# Side-chain requirements for a nanobody against a stress-response A/B barrel protein

One arginine stood out in the target site: it lay on a helix, where a tyrosine of the starting nanobody both packed against it and hydrogen-bonded to its backbone. The target was a eukaryotic stress-response A/B barrel domain-containing protein, possibly just one domain of it. All structures were predicted, and every binding outcome was computed from them rather than measured.

Target sequence: MAIRHVVMFQFVETATATQRQAVRDGLRALKARIPEIKAIQCNHDAGLQPTGNFDFCATVDFESINDYKVYQTHADHQQLIAEAIKPILKARAAVQFELE

Starting nanobody (VHH): QVQLQESGGGLVQPGGSLRLSCAASGRTDGITYSSWFRQAPGKEREFVATALASSSLRFYADSVQGRFTVSRDNAKNTVYLQMNSLKPEDTAVYYCAIYREESDDEESEYWGQGTQVTVSS

Here is the predicted structure of the unmutated complex.
Amino acid sequence: MAIRHVVMFQFVETATATQRQAVRDGLRALKARIPEIKAIQCNHDAGLQPTGNFDFCATVDFESINDYKVYQTHADHQQLIAEAIKPILKARAAVQFELE
Amino acid sequence: QVQLQESGGGLVQPGGSLRLSCAASGRTDGITYSSWFRQAPGKEREFVATALASSSLRFYADSVQGRFTVSRDNAKNTVYLQMNSLKPEDTAVYYCAIYREESDDEESEYWGQGTQVTVSS
Repeated sequence: MAIRHVVMFQFVETATATQRQAVRDGLRALKARIPEIKAIQCNHDAGLQPTGNFDFCATVDFESINDYKVYQTHADHQQLIAEAIKPILKARAAVQFELE
Repeated sequence: QVQLQESGGGLVQPGGSLRLSCAASGRTDGITYSSWFRQAPGKEREFVATALASSSLRFYADSVQGRFTVSRDNAKNTVYLQMNSLKPEDTAVYYCAIYREESDDEESEYWGQGTQVTVSS
């Protein structure tokens, strides 16, 4: 059962451009590290609404629930969360759903 | 559009050190991260290390953690792999991979030709 994980971040106002870039680049680099990632796409909000949007979105695809769990608990994914994401994170929303 | 030149491989005794280099030329703007992989005879290519361009974060395979260090020289568009305490099990062709952003949500992957590292007892 293929799974799509979608997560959105709102960053604190003091987050620098460099800190925001490290989140994007770090997530993309996990694809080379974690073979269970079948596809990843992530970027900053495009700025099409003046207020109300989250700042960042990532979409990560897996071939199975077990592959998603490998990603969820992977030490380098957790390192990225602790070192790049959490220090600038204001809010998070996420969903995982079955791909047809 | 991006050319990669790997160097620094060779023959070394166990416990020795080597420093691999991967120099990028051509369209080097927009490099987001760089990785080293290796492939031993009869084995699948395996991940070794990653360096991000925009932060000090580095990822390492468990088998090389604490012995290998990946680093970047942005002025030279060069990624290095310092390999210390080398073991016969580290014998492989080492490949550099560079990832370049082509658009906000697309990324191109470029690979070097590989450089042989041989650790003989």

Numbering ran sequentially along each chain, not by an antibody scheme. All swaps were in the binder, and each variant was built on and compared with the current lead, the best design up to that point.

## The helix around target Asp25 and Arg28

The first variant was p.Tyr33Ala/p.Ser54Ala/p.Glu101Arg. Binder Tyr33 in CDR1 had packed on target Arg28 and Ala29 and bonded to the Arg28 backbone. Ser54 in CDR2 had hydrogen-bonded to target Asp25, and Glu101 in CDR3 had formed a salt bridge with target Arg24. Predicted binding was far weaker, with no reliable pose. The missing ring or repulsion between arginines could have contributed, but the swaps could not be separated.

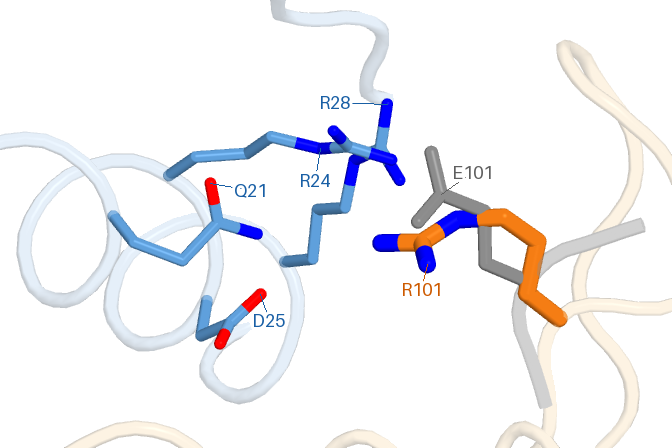
Swap p.Glu101Arg near target Arg24, Asp25 and Arg28, with the old side chain gray, the new one orange and target residues blue. In every panel, a dashed line is a polar contact in that particular model; only those that persist from model to model count as bonds in the text.

In p.Thr32Ala, alanine replaced a CDR1 threonine that had packed on target Asp25. The variant came out ahead in the prediction and became the current lead. Alanine only grazed Asp25 in this model, so any benefit may have come from less crowding.

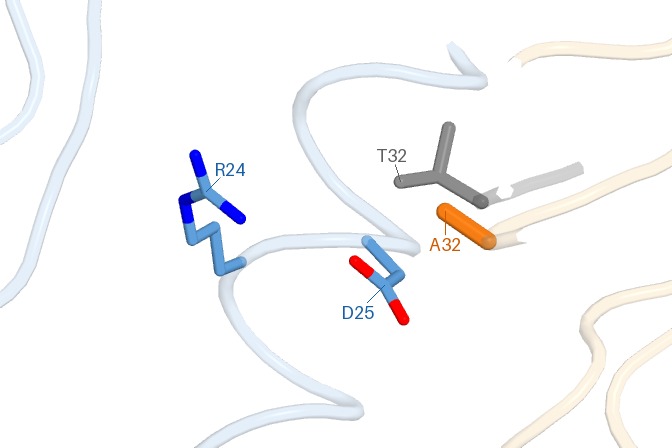
Swap p.Thr32Ala beside target Arg24 and Asp25.

The swap p.Ala53Val enlarged a CDR2 residue with no steady target contact. It was expected to enhance affinity and was carried forward. Valine made no steady contact either, but neighbouring Ser54 now packed on target Gln21, suggesting an indirect effect on loop shape.

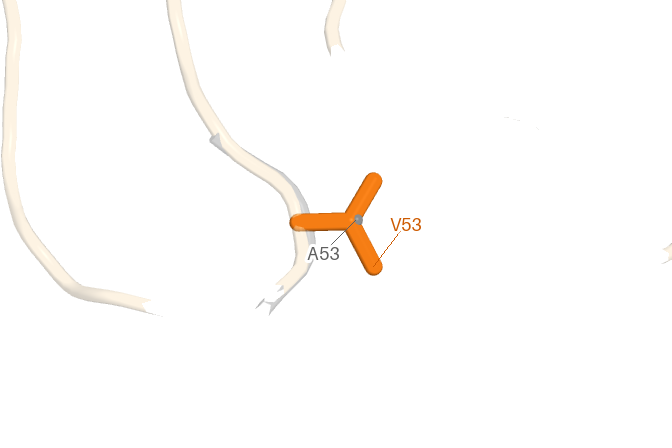
Swap p.Ala53Val, with no target residue close enough to draw.

In p.Ala32Ile/p.Tyr33Gly/p.Thr50Ser, the outgoing residues had rested on target Asp25 (binder Ala32), packed on Arg28 and Ala29 (Tyr33), and brushed Ala29 (Thr50). The combination was predicted to be severely damaging. No dependable complex emerged, and the loss could not be assigned to any one swap.

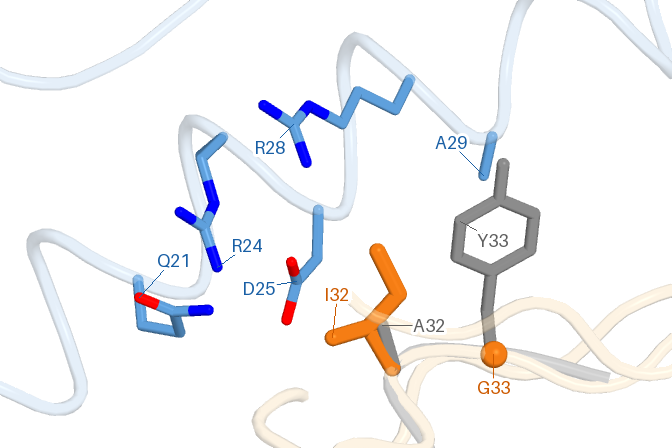
Swaps p.Tyr33Gly and p.Ala32Ile, laid onto the earlier pose near target Asp25, Arg28 and Ala29.

On its own, p.Tyr33Gly removed the ring lying against target Arg28 and Ala29. It came out far behind in the prediction and could not be placed with confidence. This swap was therefore enough for a large loss, probably because glycine offered no packing surface and loosened the loop.

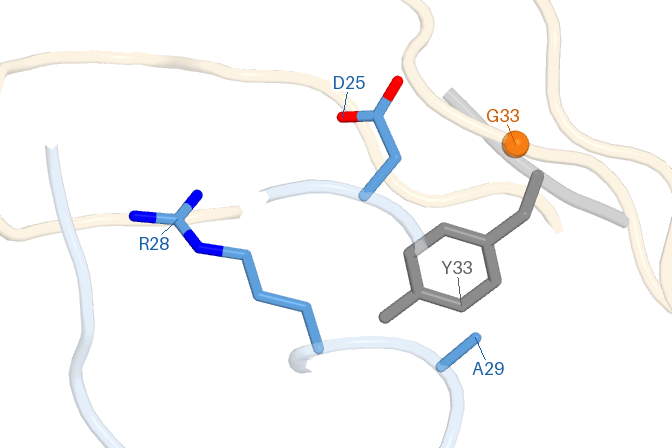
Swap p.Tyr33Gly opposite target Asp25, Arg28 and Ala29.

## CDR2 and the adjacent CDR1 contacts

The variant p.Arg58Tyr exchanged a CDR2 arginine that had only skimmed target Gln79. It was expected to reduce affinity sharply, and its pose was uncertain. So slight a contact did not explain the result.

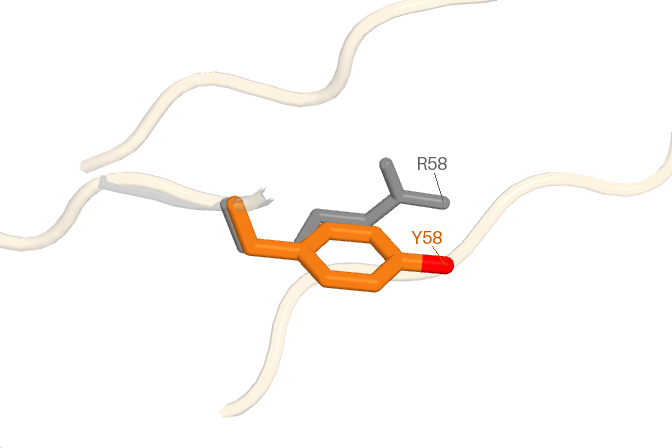
Swap p.Arg58Tyr, with no target residue within drawing range.

The variant p.Ala32Ser/p.Tyr33Ala/p.Leu52Ile altered three residues along one target helix. Binder Ala32 had packed on Asp25, Tyr33 on Arg28 and Ala29, and Leu52 on Asp25 and Gly26. Predicted binding was much weaker, with no settled pose. Loss of the tyrosine ring was a plausible cause, leaving the effects of serine and isoleucine unknown.

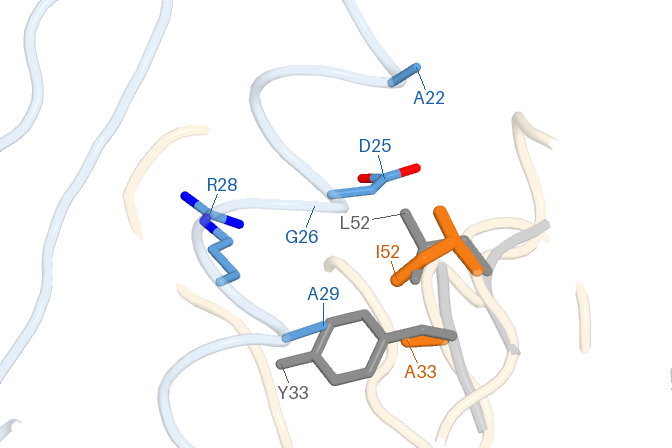
Swaps p.Leu52Ile and p.Tyr33Ala near target Asp25, Gly26, Arg28 and Ala29.

With p.Tyr33Leu, an aliphatic side chain replaced the ring on target Arg28 and Ala29. The prediction placed it far behind the current lead and gave no credible pose. Hydrophobicity alone seemed insufficient, perhaps because leucine lacked the reach and flat face of tyrosine.

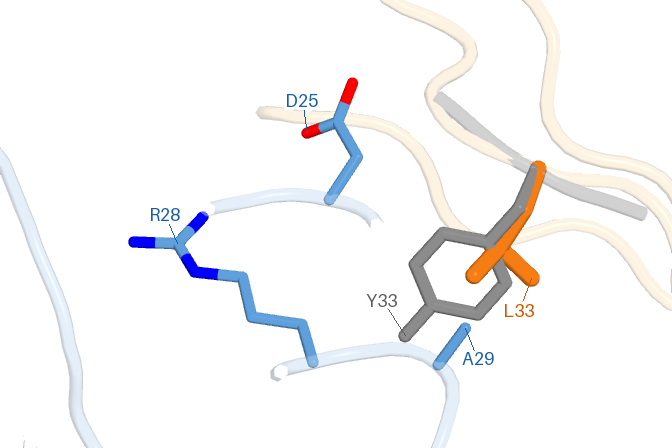
Swap p.Tyr33Leu, laid onto the earlier pose beside target Arg28 and Ala29.

Binder Phe59 in CDR2 had packed on target Ala29, Leu30, Arg33 and Asp76 before the swap p.Phe59Leu. The change was predicted to be highly damaging, and no convincing complex formed. The ring had spanned two helices, a gap that leucine may have been too small to fill.

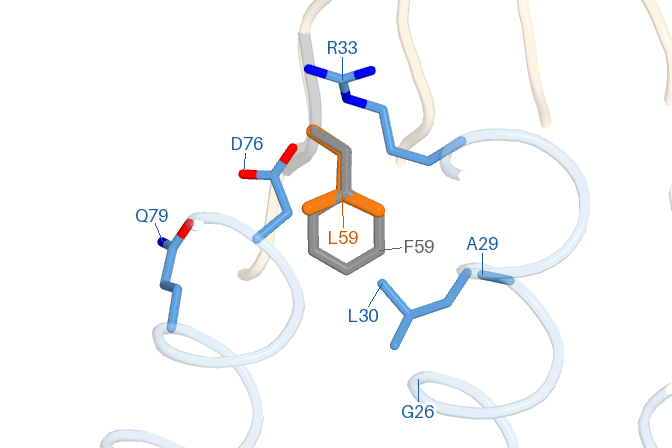
Swap p.Phe59Leu, laid onto the earlier pose among target Ala29, Leu30, Arg33 and Asp76.

The variant p.Phe59Ile put a β-branched side chain in place of the same ring. A large reduction in affinity was again expected, and the pose was unresolved. The two results suggested that this patch suited a broad aromatic surface better than a compact aliphatic one.

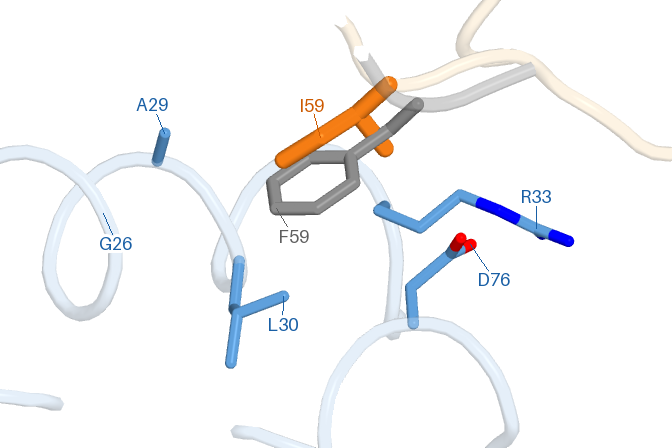
Swap p.Phe59Ile among target Ala29, Leu30, Arg33 and Asp76.

The swap p.Leu57Phe introduced a ring where a CDR2 leucine had packed on target Gln79, Leu80 and Glu83. It fell far behind in the prediction, without a trustworthy pose. The larger, stiffer side chain may have fitted poorly against this helix.

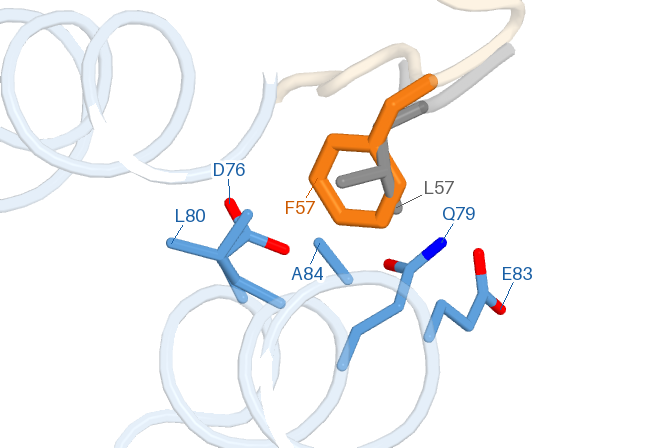
Swap p.Leu57Phe facing target Gln79, Leu80 and Glu83.

In p.Arg58Phe, phenylalanine replaced the arginine at the fringe of target Gln79. Predicted binding was far weaker, and the binder had no well-defined placement. Contacts again gave no explanation, although the losses with both aromatics hinted at a role for arginine in charge balance or CDR2 structure.

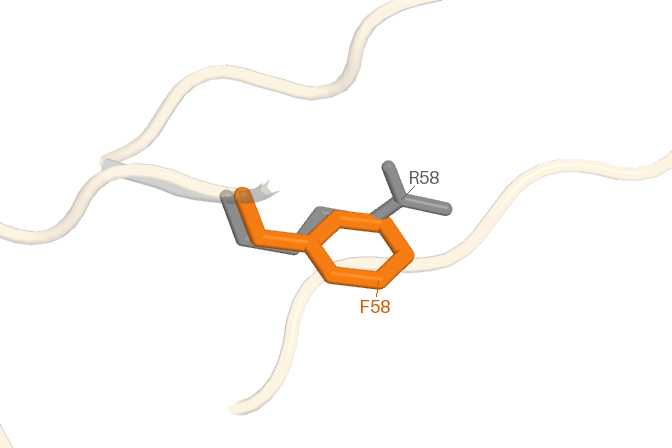
Swap p.Arg58Phe, with no target residue near enough to show.

## The stretch from target Gln21 to Ala29 and the nearby strand

The single swap p.Ser54Ala removed a hydroxyl from a residue that had hydrogen-bonded to target Asp25 and packed on Gln21 and Ala22. It was predicted to be advantageous and joined the current lead. Alanine kept the packing without the bond, which may have been worth less than the cost of stripping water from its partners. This swap was thus an unlikely cause of the first variant's loss.

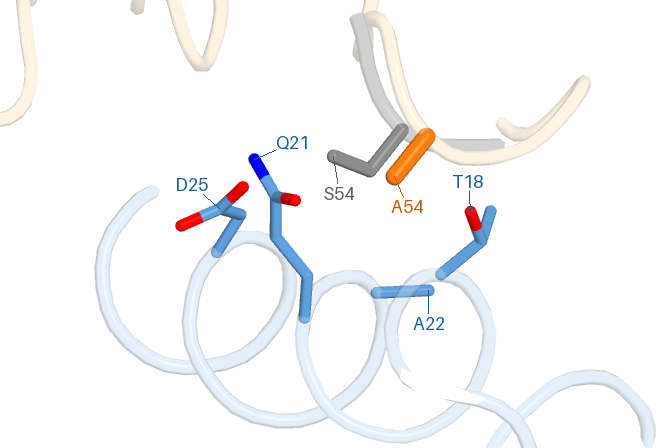
Swap p.Ser54Ala beside target Gln21, Ala22 and Asp25.

The variant p.Tyr33Phe removed only the hydroxyl from the ring on target Arg28 and Ala29. It came out behind in the prediction, though by less than glycine or leucine had. Phenylalanine kept both contacts, but binder Phe37 in the framework lost its packing on target Ala32. The ring apparently did much of the work, with the hydroxyl perhaps helping to seat the binder.

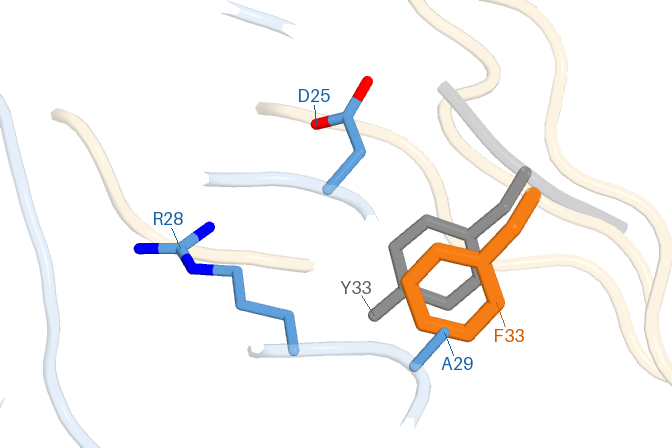
Swap p.Tyr33Phe against target Arg28 and Ala29.

In p.Ala32Gln/p.Tyr33Phe/p.Leu52Tyr, that swap was joined by larger residues at binder Ala32, which had packed on target Asp25, and Leu52, which had packed on Asp25 and Gly26. Affinity was expected to fall steeply, and no reliable pose was found. The loss exceeded that of p.Tyr33Phe alone, suggesting crowding by glutamine, tyrosine or both.

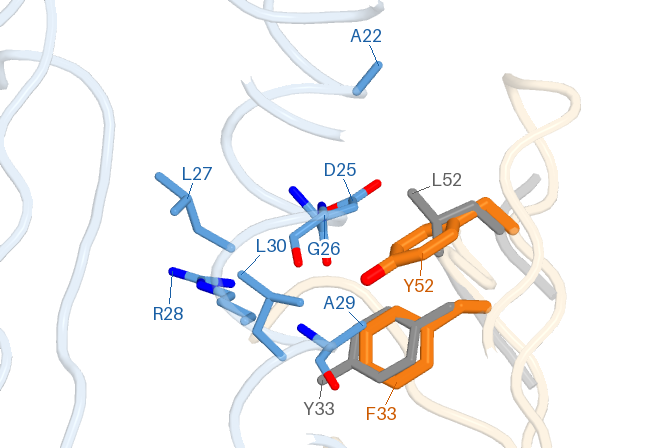
Swaps p.Leu52Tyr and p.Tyr33Phe, laid onto the earlier pose along target Asp25, Gly26, Arg28 and Ala29.

The variant p.Glu101Phe/p.Asp105Glu/p.Ser108Glu changed CDR3. In the current lead, Glu101 had formed salt bridges with target Arg24 and Arg28, Asp105 had hydrogen-bonded to target Asn43, and Ser108 had made no steady contact. Predicted binding was stronger, and all three swaps were kept.

Phe101 packed on both arginines, Glu105 only brushed target Gln41 and Asn43, and Glu108 had no steady partner. Binder Asp104 gained a salt bridge with Arg24, packing on Asn43 and a hydrogen bond to the backbone of target His44. The loop seemed to have gained aromatic packing while preserving charge pairing, but no single swap could be credited.

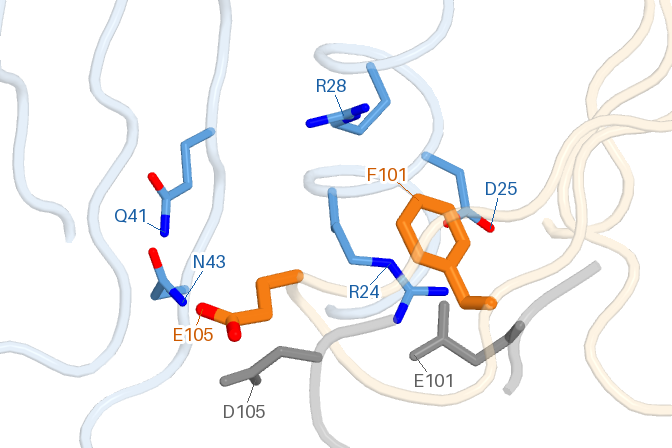
Swaps p.Glu101Phe and p.Asp105Glu near target Arg24, Arg28, Gln41 and Asn43.

The swap p.Leu52Gly deleted the side chain packed on target Asp25 and Gly26. It was predicted to be very damaging and left the pose undetermined. Because Gly26 had no side chain, leucine had probably filled a hollow in the helix surface that a second glycine left empty.

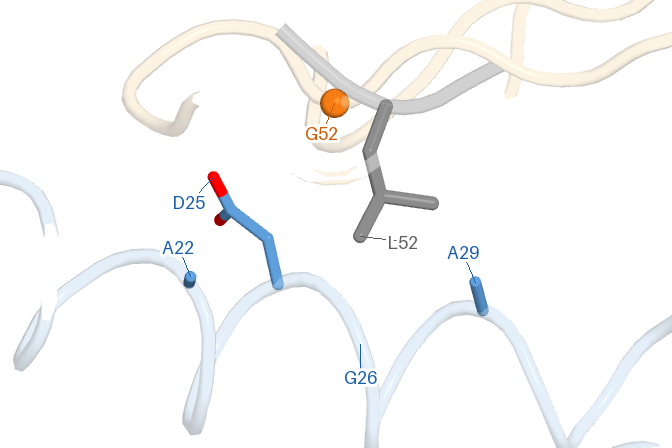
Swap p.Leu52Gly opposite target Ala22, Asp25, Gly26 and Ala29.

## The whole interface

The best design carried p.Thr32Ala/p.Ala53Val/p.Ser54Ala/p.Glu101Phe/p.Asp105Glu/p.Ser108Glu. It came out far ahead of the starting nanobody in the prediction, with a confidently modelled interface.

Final nanobody: QVQLQESGGGLVQPGGSLRLSCAASGRTDGIAYSSWFRQAPGKEREFVATALVASSLRFYADSVQGRFTVSRDNAKNTVYLQMNSLKPEDTAVYYCAIYRFESDEEEEEYWGQGTQVTVSS

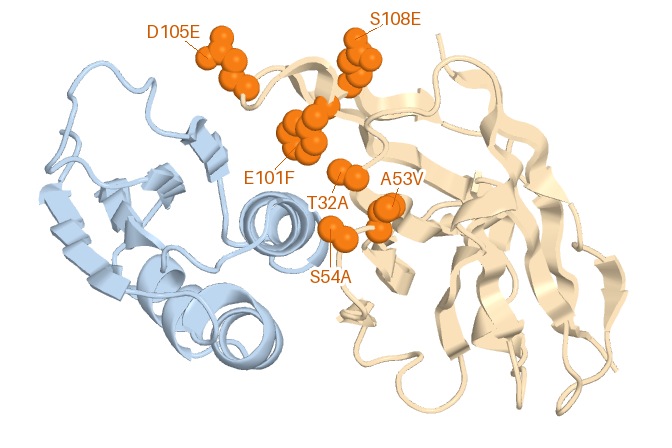
The final complex, with the target pale blue, the binder pale orange and side chains that differ from the start as orange spheres.

The predictions favored a closely fitted core in the binder: tyrosine at 33 over target Arg28 and Ala29, leucine at 52 over Gly26, leucine at 57 against Leu80, and phenylalanine at 59 between two helices. Near target Ala22 and Asp25, they preferred alanine at binder positions 32 and 54, with valine at 53 outside the contact surface.

The favored design also met the target's arginines with both rings and acids. Binder Phe101 lay on Arg24 and Arg28, which paired with Asp104 and Glu107 respectively. In the framework, Phe37 and Phe47 packed on target Ala32, while Phe47, Asp62 and the Tyr60 backbone engaged target Arg33.

The predictions argued against replacing binder Tyr33, even with phenylalanine, and against leucine or isoleucine at 59, glycine at 52, and aromatics at 57 or 58. Added bulk at 32 or 52 and arginine at 101 were also suspect, but had been tried only alongside other swaps.